# Mutating a nanobody against a DUF2288 family protein

The binder covers a patch of a DUF2288 family protein from Verrucomicrobiaceae where helices, strands and their connecting loops meet. This surface mixes aromatic and aliphatic side chains with polar and charged ones. Every effect described here comes from comparing computed interfaces in predicted structures, so neither the structures nor the outcomes are measured.

Target sequence: MSGPDDDKLRYQMLGDDGLTEEERLKKYTGPVSYDYLLGPLRNGVLVVVHEALDLAEVGMAFIRDDRKRVQAWLDEELLVKADEETFEKREGPEAYTAVVVSPFVLVR

Starting nanobody: QVQLQESGGGLVQAGGSLRLSCAASGSISSNAGMGWYRQAPGKQREFVAISFKSLSFYAGSVKGRFTISRDNAKNTVYLQMNSLEPEDTAVYYCNVWQDGLQYWGQGTQVTVSA

Co-folded model of the target and the binder:
């Protein structure tokens, strides 16, 4: 049964593990299944990243609070908040590549 | 632990405005996501808006009409709702994303009459 201590350990590592922000982002990047994305999708925090963008670069922009850059990508529809009714289901354990920048999950 | 208290709901005629507030007790990180969800009768709870640092995201159905803002000094998030329509009628829930957890308020009723 998960508790706040598990989440606290993960949170604590963001600032104390000696990794650069880019290295930490890479640690939280990986292949995922559709089932992994259901929570973020239903909670409205799943963001689809256009293939023209570098997923790590987008993740770093969220981490660094680069509002102008993120807003430009949204305005150009290179970032789109996923809609539960239109999000394409793909089969397989590695159907997507995701980057987690809590509370968001960035996916392609 | 985080506890959330919404306020500002009520009855309003279509075309009107309301401003919701949600005060959080306890310690809220500047990196926490604070947002709003809503649940209409017979429907599942749906995303409305979220504020994360200087970023804001909206459901398509409310974009351009609703504005989320936050005051970190007061641990409070706001939802300004303009041009309200009957389909906006719902219980609105405040939500905080912090430390891998979600914390929920008890909800405030918004009713938009034709």
């Amino acid at each position: 049964m998960s508790g706040p201590d598990d989440d606290k350990l993960r949170y604590q590592m963001l600032g104390d593990d000696g990794l650069t922000e880019e290295e930490r982002l890479k640690k939280y990047t990986g292949p995922v299944s559709y089932d992994y994305l259901l929570g973020p999708l239903r909670n409205g925090v799943l963001v689809v990243v256009h293939e023209a963008l570098d997923l790590a670069e987008v993740g770093m922009a969220f981490i660094r609070d680069d509002r102008k850059r993120v807003q430009a990508w949204l305005d150009e529809e290179l970032l789109v908040k996923a809609d539960e009714e239109t999000f394409e289901k793909r089969e397989g354990p590695e159907a997507y590549t995701a980057v987690v920048v809590s509370p968001f999950v960035l996916v392609r | 632990q985080v506890q959330l208290q919404e306020s500002g709901g009520g009855l309003v005629q279509a075309g009107g405005s309301l401003r919701l507030s949600c005060a959080a007790s306890g310690s809220i990180s500047s990196n926490a996501g604070m947002g709003w969800y809503r649940q209409a009768p017979g429907k599942q709870r749906e995303f409305v808006a979220i504020s994360f640092k200087s970023l804001s995201f909206y459901a398509g159905s409310v974009k351009g009409r609703f504005t989320i803002s936050r005051d970190n000094a007061k641990n409070t998030v706001y939802l300004q709702m303009n041009s309200l329509e009957p389909e906006d009628t719902a219980v609105y829930y405040c939500n905080v994303w912090q430390d891998g957890l979600q914390y929920w308020g008890q909800g405030t009723q918004v009713t938009v009459s034709a």

Numbering is sequential along each chain and follows no antibody scheme. The starting nanobody meets the target mostly through CDR2, joined by Trp97 in CDR3 and the framework residues Tyr37 and Phe47. All mutations are in the binder, and each design is built on, and compared with, the running best.

## Phe57Met

Phe57Met underperforms in silico and is not kept. In CDR2, Phe57 rests against the target's Phe62, Leu74 and Phe104. Methionine still reaches target Phe104, but trades the others for Val47 and Lys81. A flexible chain probably fills this hydrophobic site less well than a flat ring.

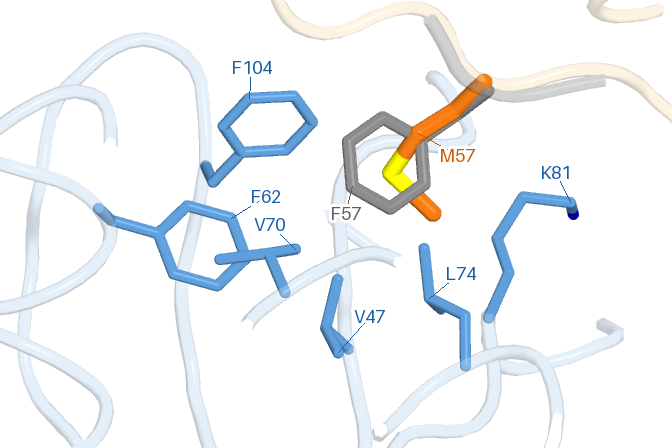
Phe57Met near target Phe62, Leu74 and Phe104, with the old side chain in gray, the new one in orange and target residues in blue. Throughout, dashed lines are the polar contacts of just the one model drawn; some don't hold up in repeat predictions, and the text doesn't count them.

## Leu55Glu

Leu55Glu is computed to be strongly unfavorable and is dropped. Leu55, also in CDR2, lies against the target's Phe62, Arg67 and Val70, whereas the glutamate design has no reliable predicted placement. Despite the nearby arginine, a carboxylate seems a poor match for this largely nonpolar spot.

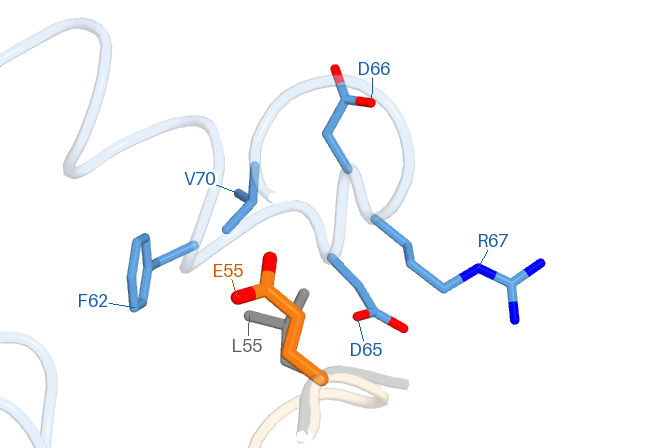
Leu55Glu overlaid on the earlier pose, beside target Phe62, Arg67 and Val70.

## Phe52His

Phe52His makes little difference in silico, so the running best stands. Histidine touches the target's Pro103 and Phe104 just as this CDR2 phenylalanine does, although binder Lys53 loses its hydrogen bond to the backbone of target Ile63. A smaller, more polar ring appears adequate here.

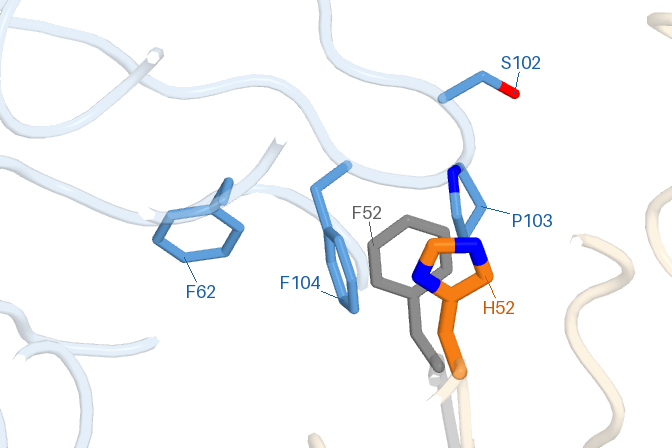
Phe52His with target Pro103 and Phe104.

## Ile50Asp

With Ile50Asp, the design underperforms by a wide margin in silico, and isoleucine stays. This CDR2 residue contacts the target's Pro103 and Phe104, and with aspartate the complex cannot be modelled with confidence. The likely cost is a charge pressed against side chains that cannot solvate it.

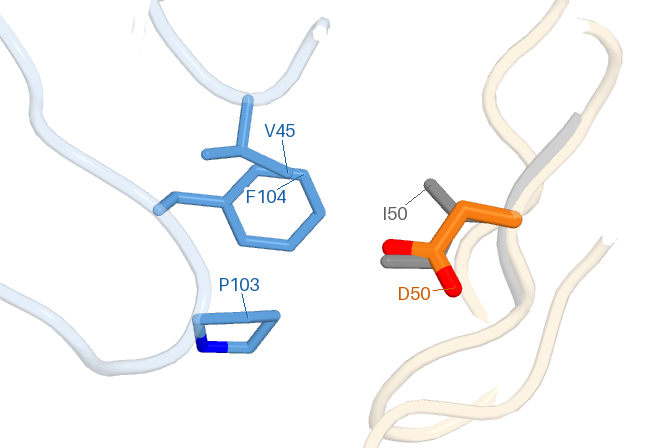
Ile50Asp overlaid on the earlier pose, near target Val45, Pro103 and Phe104.

## Trp97Tyr

Trp97Tyr is computed to be unfavorable and is set aside. The CDR3 tryptophan spans the target's Asn43 and Pro103, while tyrosine holds only the proline. The broader indole seems necessary to bridge them.

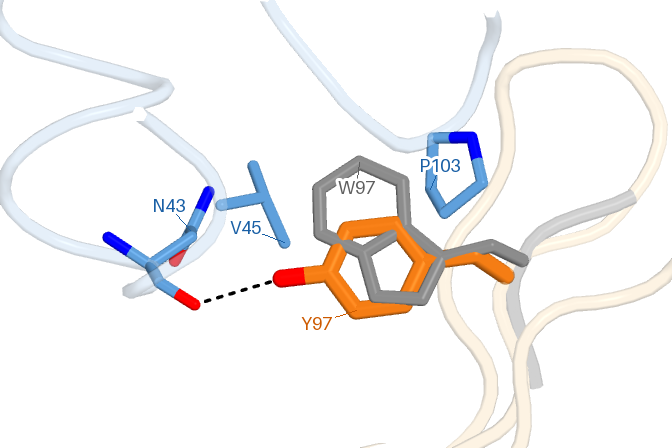
Trp97Tyr with target Asn43, Val45 and Pro103.

## Gly33Ala

Gly33Ala outperforms the starting design in silico and becomes the running best. Gly33 in CDR1 only grazes the target's Pro103, but alanine sits against it, and the binder shifts its pose. The added methyl group plausibly fills a small gap beside the proline ring.

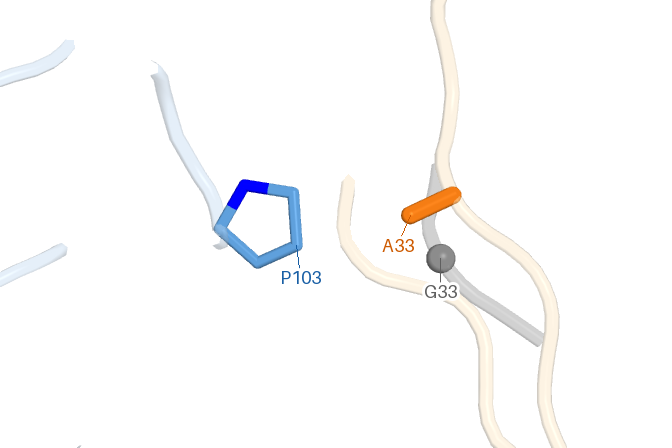
Gly33Ala next to target Pro103.

## Phe57Gly

Phe57Gly is computed to be highly unfavorable, and phenylalanine is retained. Glycine has no side chain to lay against the target's Phe62, Leu74 and Phe104, and the predicted pose becomes uncertain. Lost hydrophobic packing is the probable cause, perhaps compounded by a looser backbone.

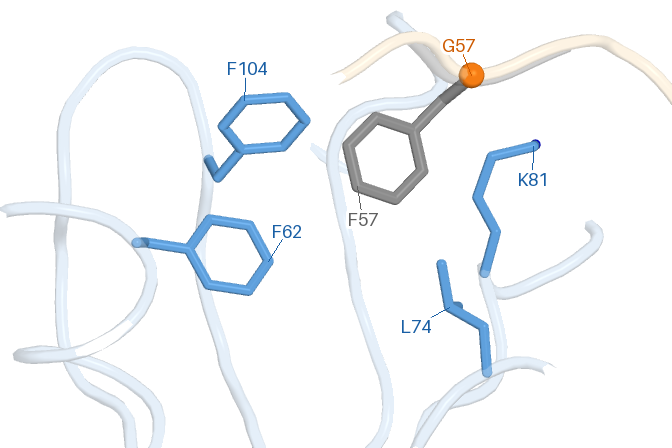
Phe57Gly overlaid on the earlier pose, among target Phe62, Leu74, Lys81 and Phe104.

## Asp99Asn + Leu101Ala

Asp99Asn + Leu101Ala comes out level with the running best in silico and is not adopted. Neither CDR3 position touches the target consistently, before or after mutation, which fits the lack of effect.

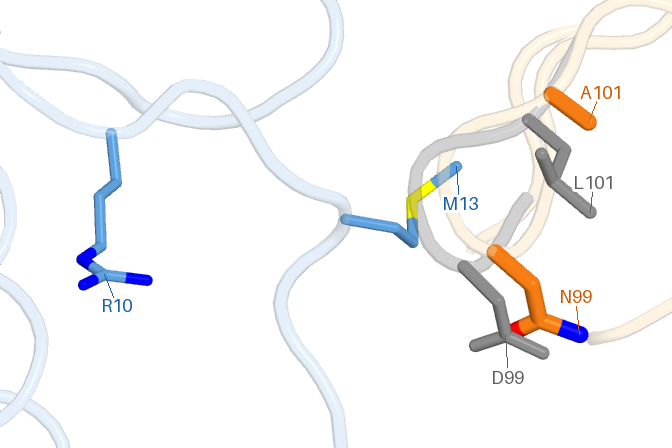
Asp99Asn + Leu101Ala with target Arg10 and Met13.

## Phe52Leu + Leu55Gln

Phe52Leu + Leu55Gln underperforms badly in silico, and both mutations are discarded. In the running best, Phe52 meets the target's Val101, Pro103 and Phe104, and Leu55 meets its Phe62, Arg67 and Val70. The double mutant finds no dependable pose. Removing the ring, adding a polar amide or both could be responsible.

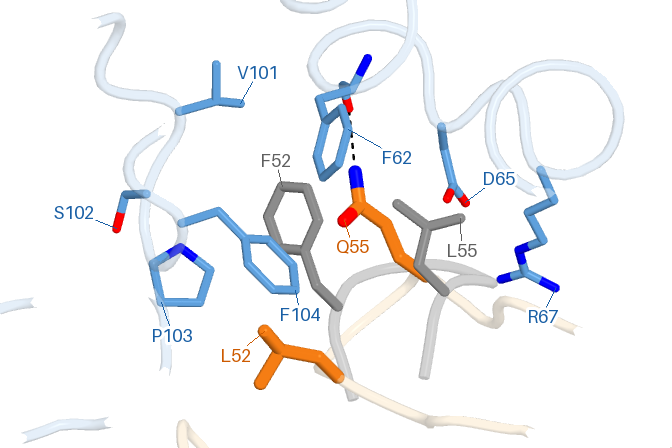
Phe52Leu + Leu55Gln near target Phe62, Arg67, Pro103 and Phe104.

## Ser54Trp + Gln98Val

Ser54Trp + Gln98Val is computed to be favorable, and both mutations enter the running best. Ser54 in CDR2 hydrogen-bonds to the target's Asp65 through its side chain and backbone, and touches Arg67. Tryptophan instead lies along target Arg67 and Val70 and hydrogen-bonds to Gln71. Position 98 in CDR3 has no lasting target contact with either residue.

The pose also moves. Binder Lys53 exchanges its bond to the target's Ile63 backbone for a salt bridge with Asp65. Binder Leu55 leaves target Phe62 and meets Phe104, binder Ile50 leaves that same Phe104, and binder Phe57 gains target Val47. This comparison cannot divide the credit between the mutations.

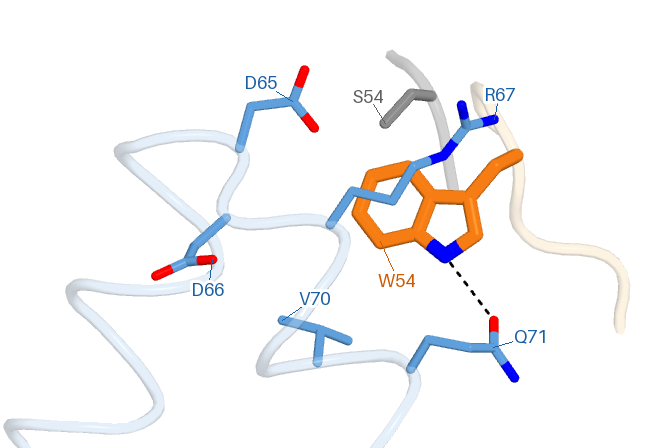
Ser54Trp with target Asp65, Arg67, Val70 and Gln71.

## Trp54Ser

Trp54Ser is computed to be roughly neutral, so tryptophan remains. With Val98 still present, serine recovers its hydrogen bonds to the target's Asp65, the pose shifts, and the neighboring CDR2 contacts revert. Position 54 thus seems to have two comparable arrangements. The earlier gain cannot be assigned to tryptophan alone, and the contacts do not explain any contribution from Val98.

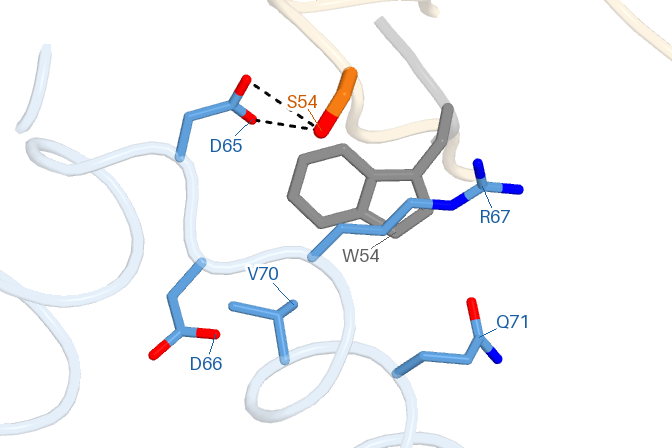
Trp54Ser with target Asp65, Arg67, Val70 and Gln71.

## Gly100Met

In silico, Gly100Met outperforms the running best and replaces it. The CDR3 glycine has no stable contact, whereas methionine reaches the target's Val100, Ser102 and Pro103. New hydrogen bonds also link the backbone of binder Asp99 to target Ser102, and binder Gln102 to target Asn43. The long nonpolar side chain probably covers unused surface and helps settle the loop.

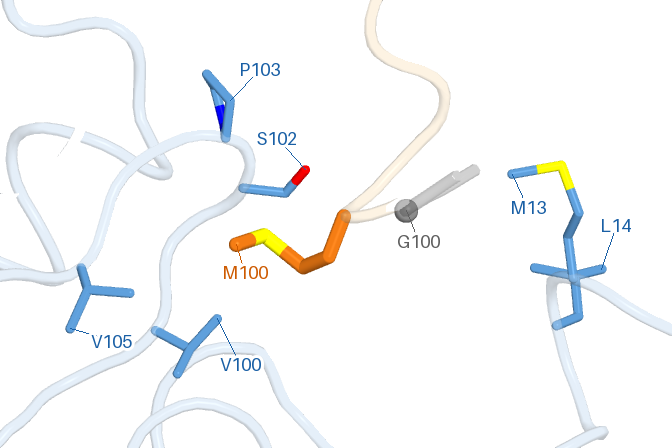
Gly100Met near target Val100, Ser102 and Pro103.

## Lys53Arg + Leu55His

Lys53Arg + Leu55His is computed to be very unfavorable and is not carried forward. Arginine preserves the salt bridge to the target's Asp65 and adds a hydrogen bond to its Phe62 backbone. Histidine leaves target Phe104 for Val70, Gln71 and Leu74, hydrogen-bonding to the glutamine. Elsewhere, binder Phe57 loses target Val47, and binder Gln102 loses target Asn43. The new polar contacts apparently fail to offset these losses, though neither mutation is tested alone.

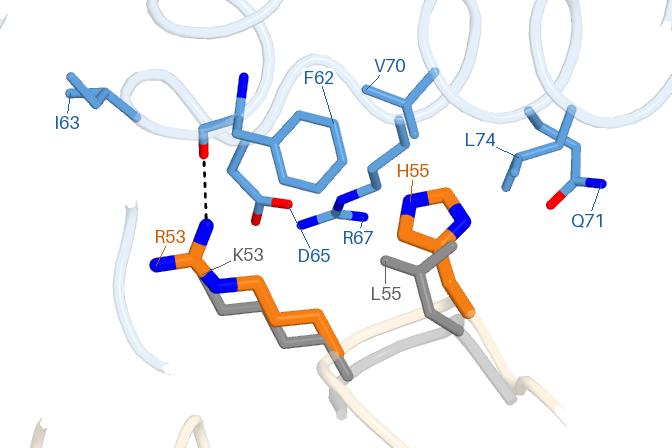
Lys53Arg + Leu55His near target Phe62, Asp65, Val70, Gln71 and Leu74.

## Ala33Asp + Phe57Leu

Ala33Asp + Phe57Leu underperforms severely in silico, leaving the running best unchanged. Ala33 sits on the target's Pro103, and Phe57 on its Val47, Leu74, Lys81 and Phe104. After mutation, the binder's position is no longer predicted with confidence. A charge against the proline and a missing aromatic ring are both plausible causes.

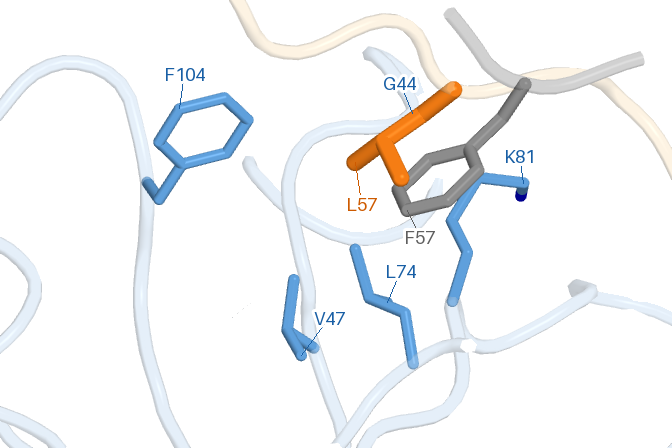
Phe57Leu near target Val47, Leu74, Lys81 and Phe104.

## Trp54Glu

The computed effect of Trp54Glu is sharply unfavorable, and it is rejected. Glutamate gives up the contacts with the target's Val70 and Gln71, while forming a salt bridge with Arg67 and a backbone hydrogen bond to Asp65. Nearby CDR2 contacts return to those seen with serine, at the cost of binder Lys53's salt bridge. Because serine is tolerated in that arrangement, the likelier problem is the carboxylate lying close to negatively charged target Asp65.

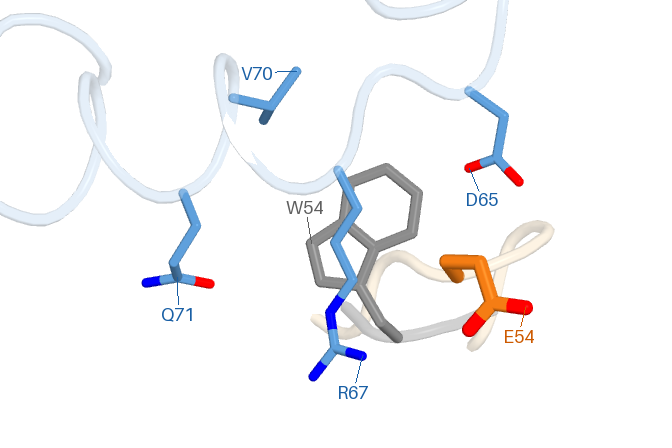
Trp54Glu with target Asp65, Arg67, Val70 and Gln71.

## Trp54Leu + Trp97Tyr

Trp54Leu + Trp97Tyr greatly underperforms in silico, and both tryptophans stay. Leucine touches the target's Asp65 and Arg67, with a backbone hydrogen bond to the aspartate, but misses Val70 and Gln71. Tyrosine keeps target Pro103 and loses Asn43 and Val45. Binder Lys53 also loses its salt bridge, and binder Met100 comes away from target Val100 and Pro103. Trp97Tyr is unfavorable alone in an earlier design, so it probably contributes, but leucine's share is unknown.

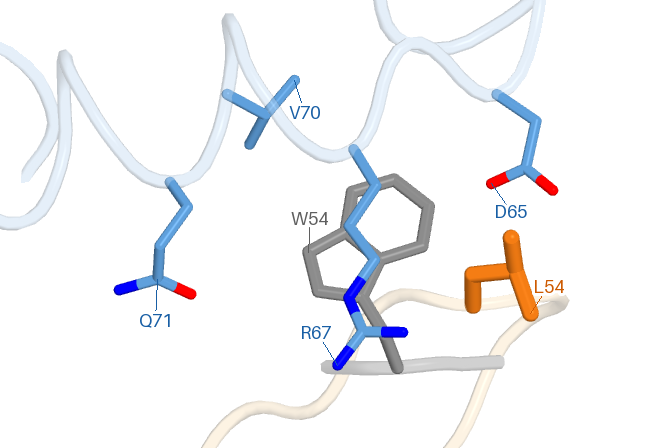
Trp54Leu with target Asp65, Arg67, Val70 and Gln71.

## Trp54Ile

Trp54Ile is computed to be unfavorable, so the running best holds. Isoleucine touches the target's Arg67 and Gln71 but loses Val70 and the hydrogen bond, while binder Leu55 regains target Phe62. Isoleucine may fall between the two workable arrangements, offering neither tryptophan's bond to target Gln71 nor serine's bonds to Asp65.

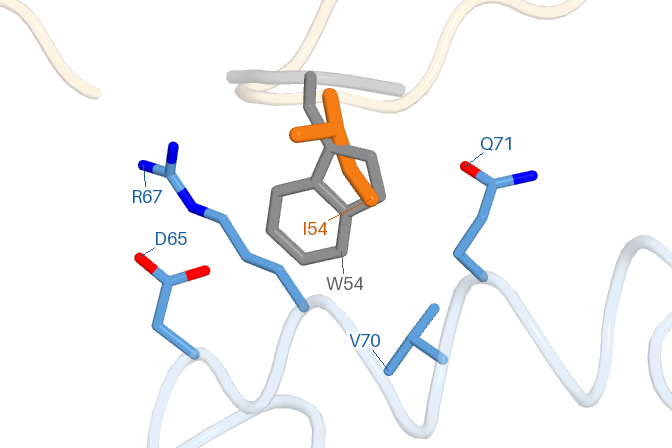
Trp54Ile with target Asp65, Arg67, Val70 and Gln71.

## Phe52Trp + Asp99Glu

For Phe52Trp + Asp99Glu the computed outcome is essentially unchanged, and neither mutation is kept. Tryptophan retains the target's Pro103 and Phe104 and adds Phe62, which binder Leu55 also regains. Glutamate preserves the backbone hydrogen bond to target Ser102 and reaches Met13. The larger side chains seem to fit, but their extra contacts bring no net predicted gain.

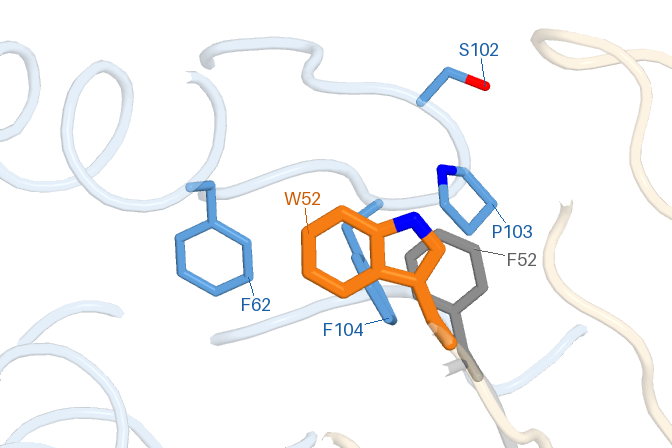
Phe52Trp with target Phe62, Pro103 and Phe104.

## Phe57Thr

Phe57Thr underperforms heavily in silico and is not retained. Where phenylalanine is seated against the target's Val47, Leu74, Lys81 and Phe104, threonine merely brushes Gly44 and Lys81. It appears too short and polar to occupy the site.

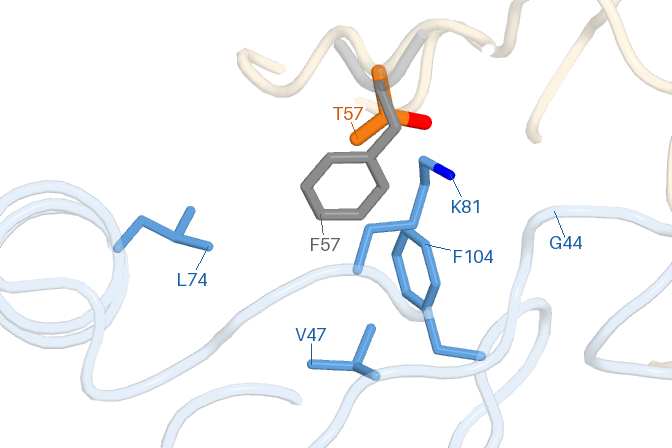
Phe57Thr near target Gly44, Val47, Leu74, Lys81 and Phe104.

## The overall best design

The best design carries Gly33Ala + Ser54Trp + Gln98Val + Gly100Met. It far outperforms the starting nanobody in silico, and its interface is predicted with confidence.

Final nanobody: QVQLQESGGGLVQAGGSLRLSCAASGSISSNAAMGWYRQAPGKQREFVAISFKWLSFYAGSVKGRFTISRDNAKNTVYLQMNSLEPEDTAVYYCNVWVDMLQYWGQGTQVTVSA

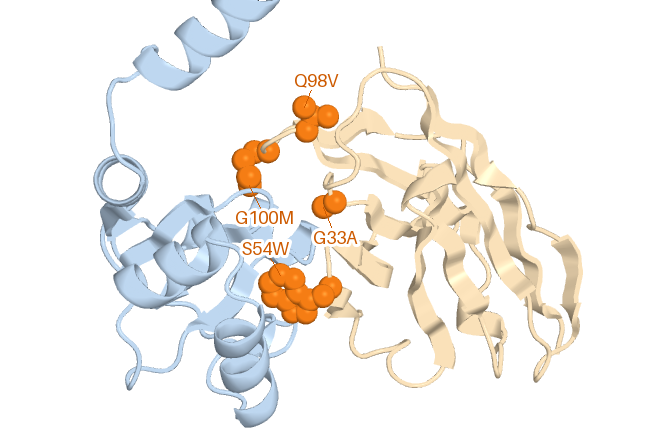
The whole final complex, with the target in pale blue, the binder in pale orange and the side chains that differ from the start as orange spheres.

## What this target wants from a binder

The predictions favor nonpolar cover over the target's Pro103 and Phe104 and their surroundings. At binder position 57 they favor phenylalanine, which reaches target Val47, Leu74, Lys81 and Phe104 and outperforms methionine, glycine and threonine. Around target Pro103, they favor alanine over glycine at binder position 33, tryptophan over tyrosine at 97, and methionine over glycine at 100. Position 52 accepts phenylalanine or histidine, and tryptophan is tolerated alongside Asp99Glu. Leucine at 55 and isoleucine at 50 are best preserved, although Ile50 is not among the final design's contacts.

Polar contacts surround this core in the model. Binder Lys53 pairs with target Asp65, binder Tyr37 and Gln102 hydrogen-bond to target Asn43, and the backbone of binder Asp99 bonds to target Ser102. Framework Phe47, which like Tyr37 is never varied, rests on target Asn43, Gly44 and Lys81. At binder position 54, the predictions favor either tryptophan bonding to target Gln71 or serine bonding to Asp65.

The computed results argue against acidic side chains at binder positions 50, 54 and 55, isoleucine at 54, and smaller replacements for Phe57 or Trp97. Every design with a polar residue at 55 also underperforms, though only glutamate is tested alone. An added salt bridge or hydrogen bond is no guarantee of a predicted gain when it displaces nonpolar packing or brings like charges together.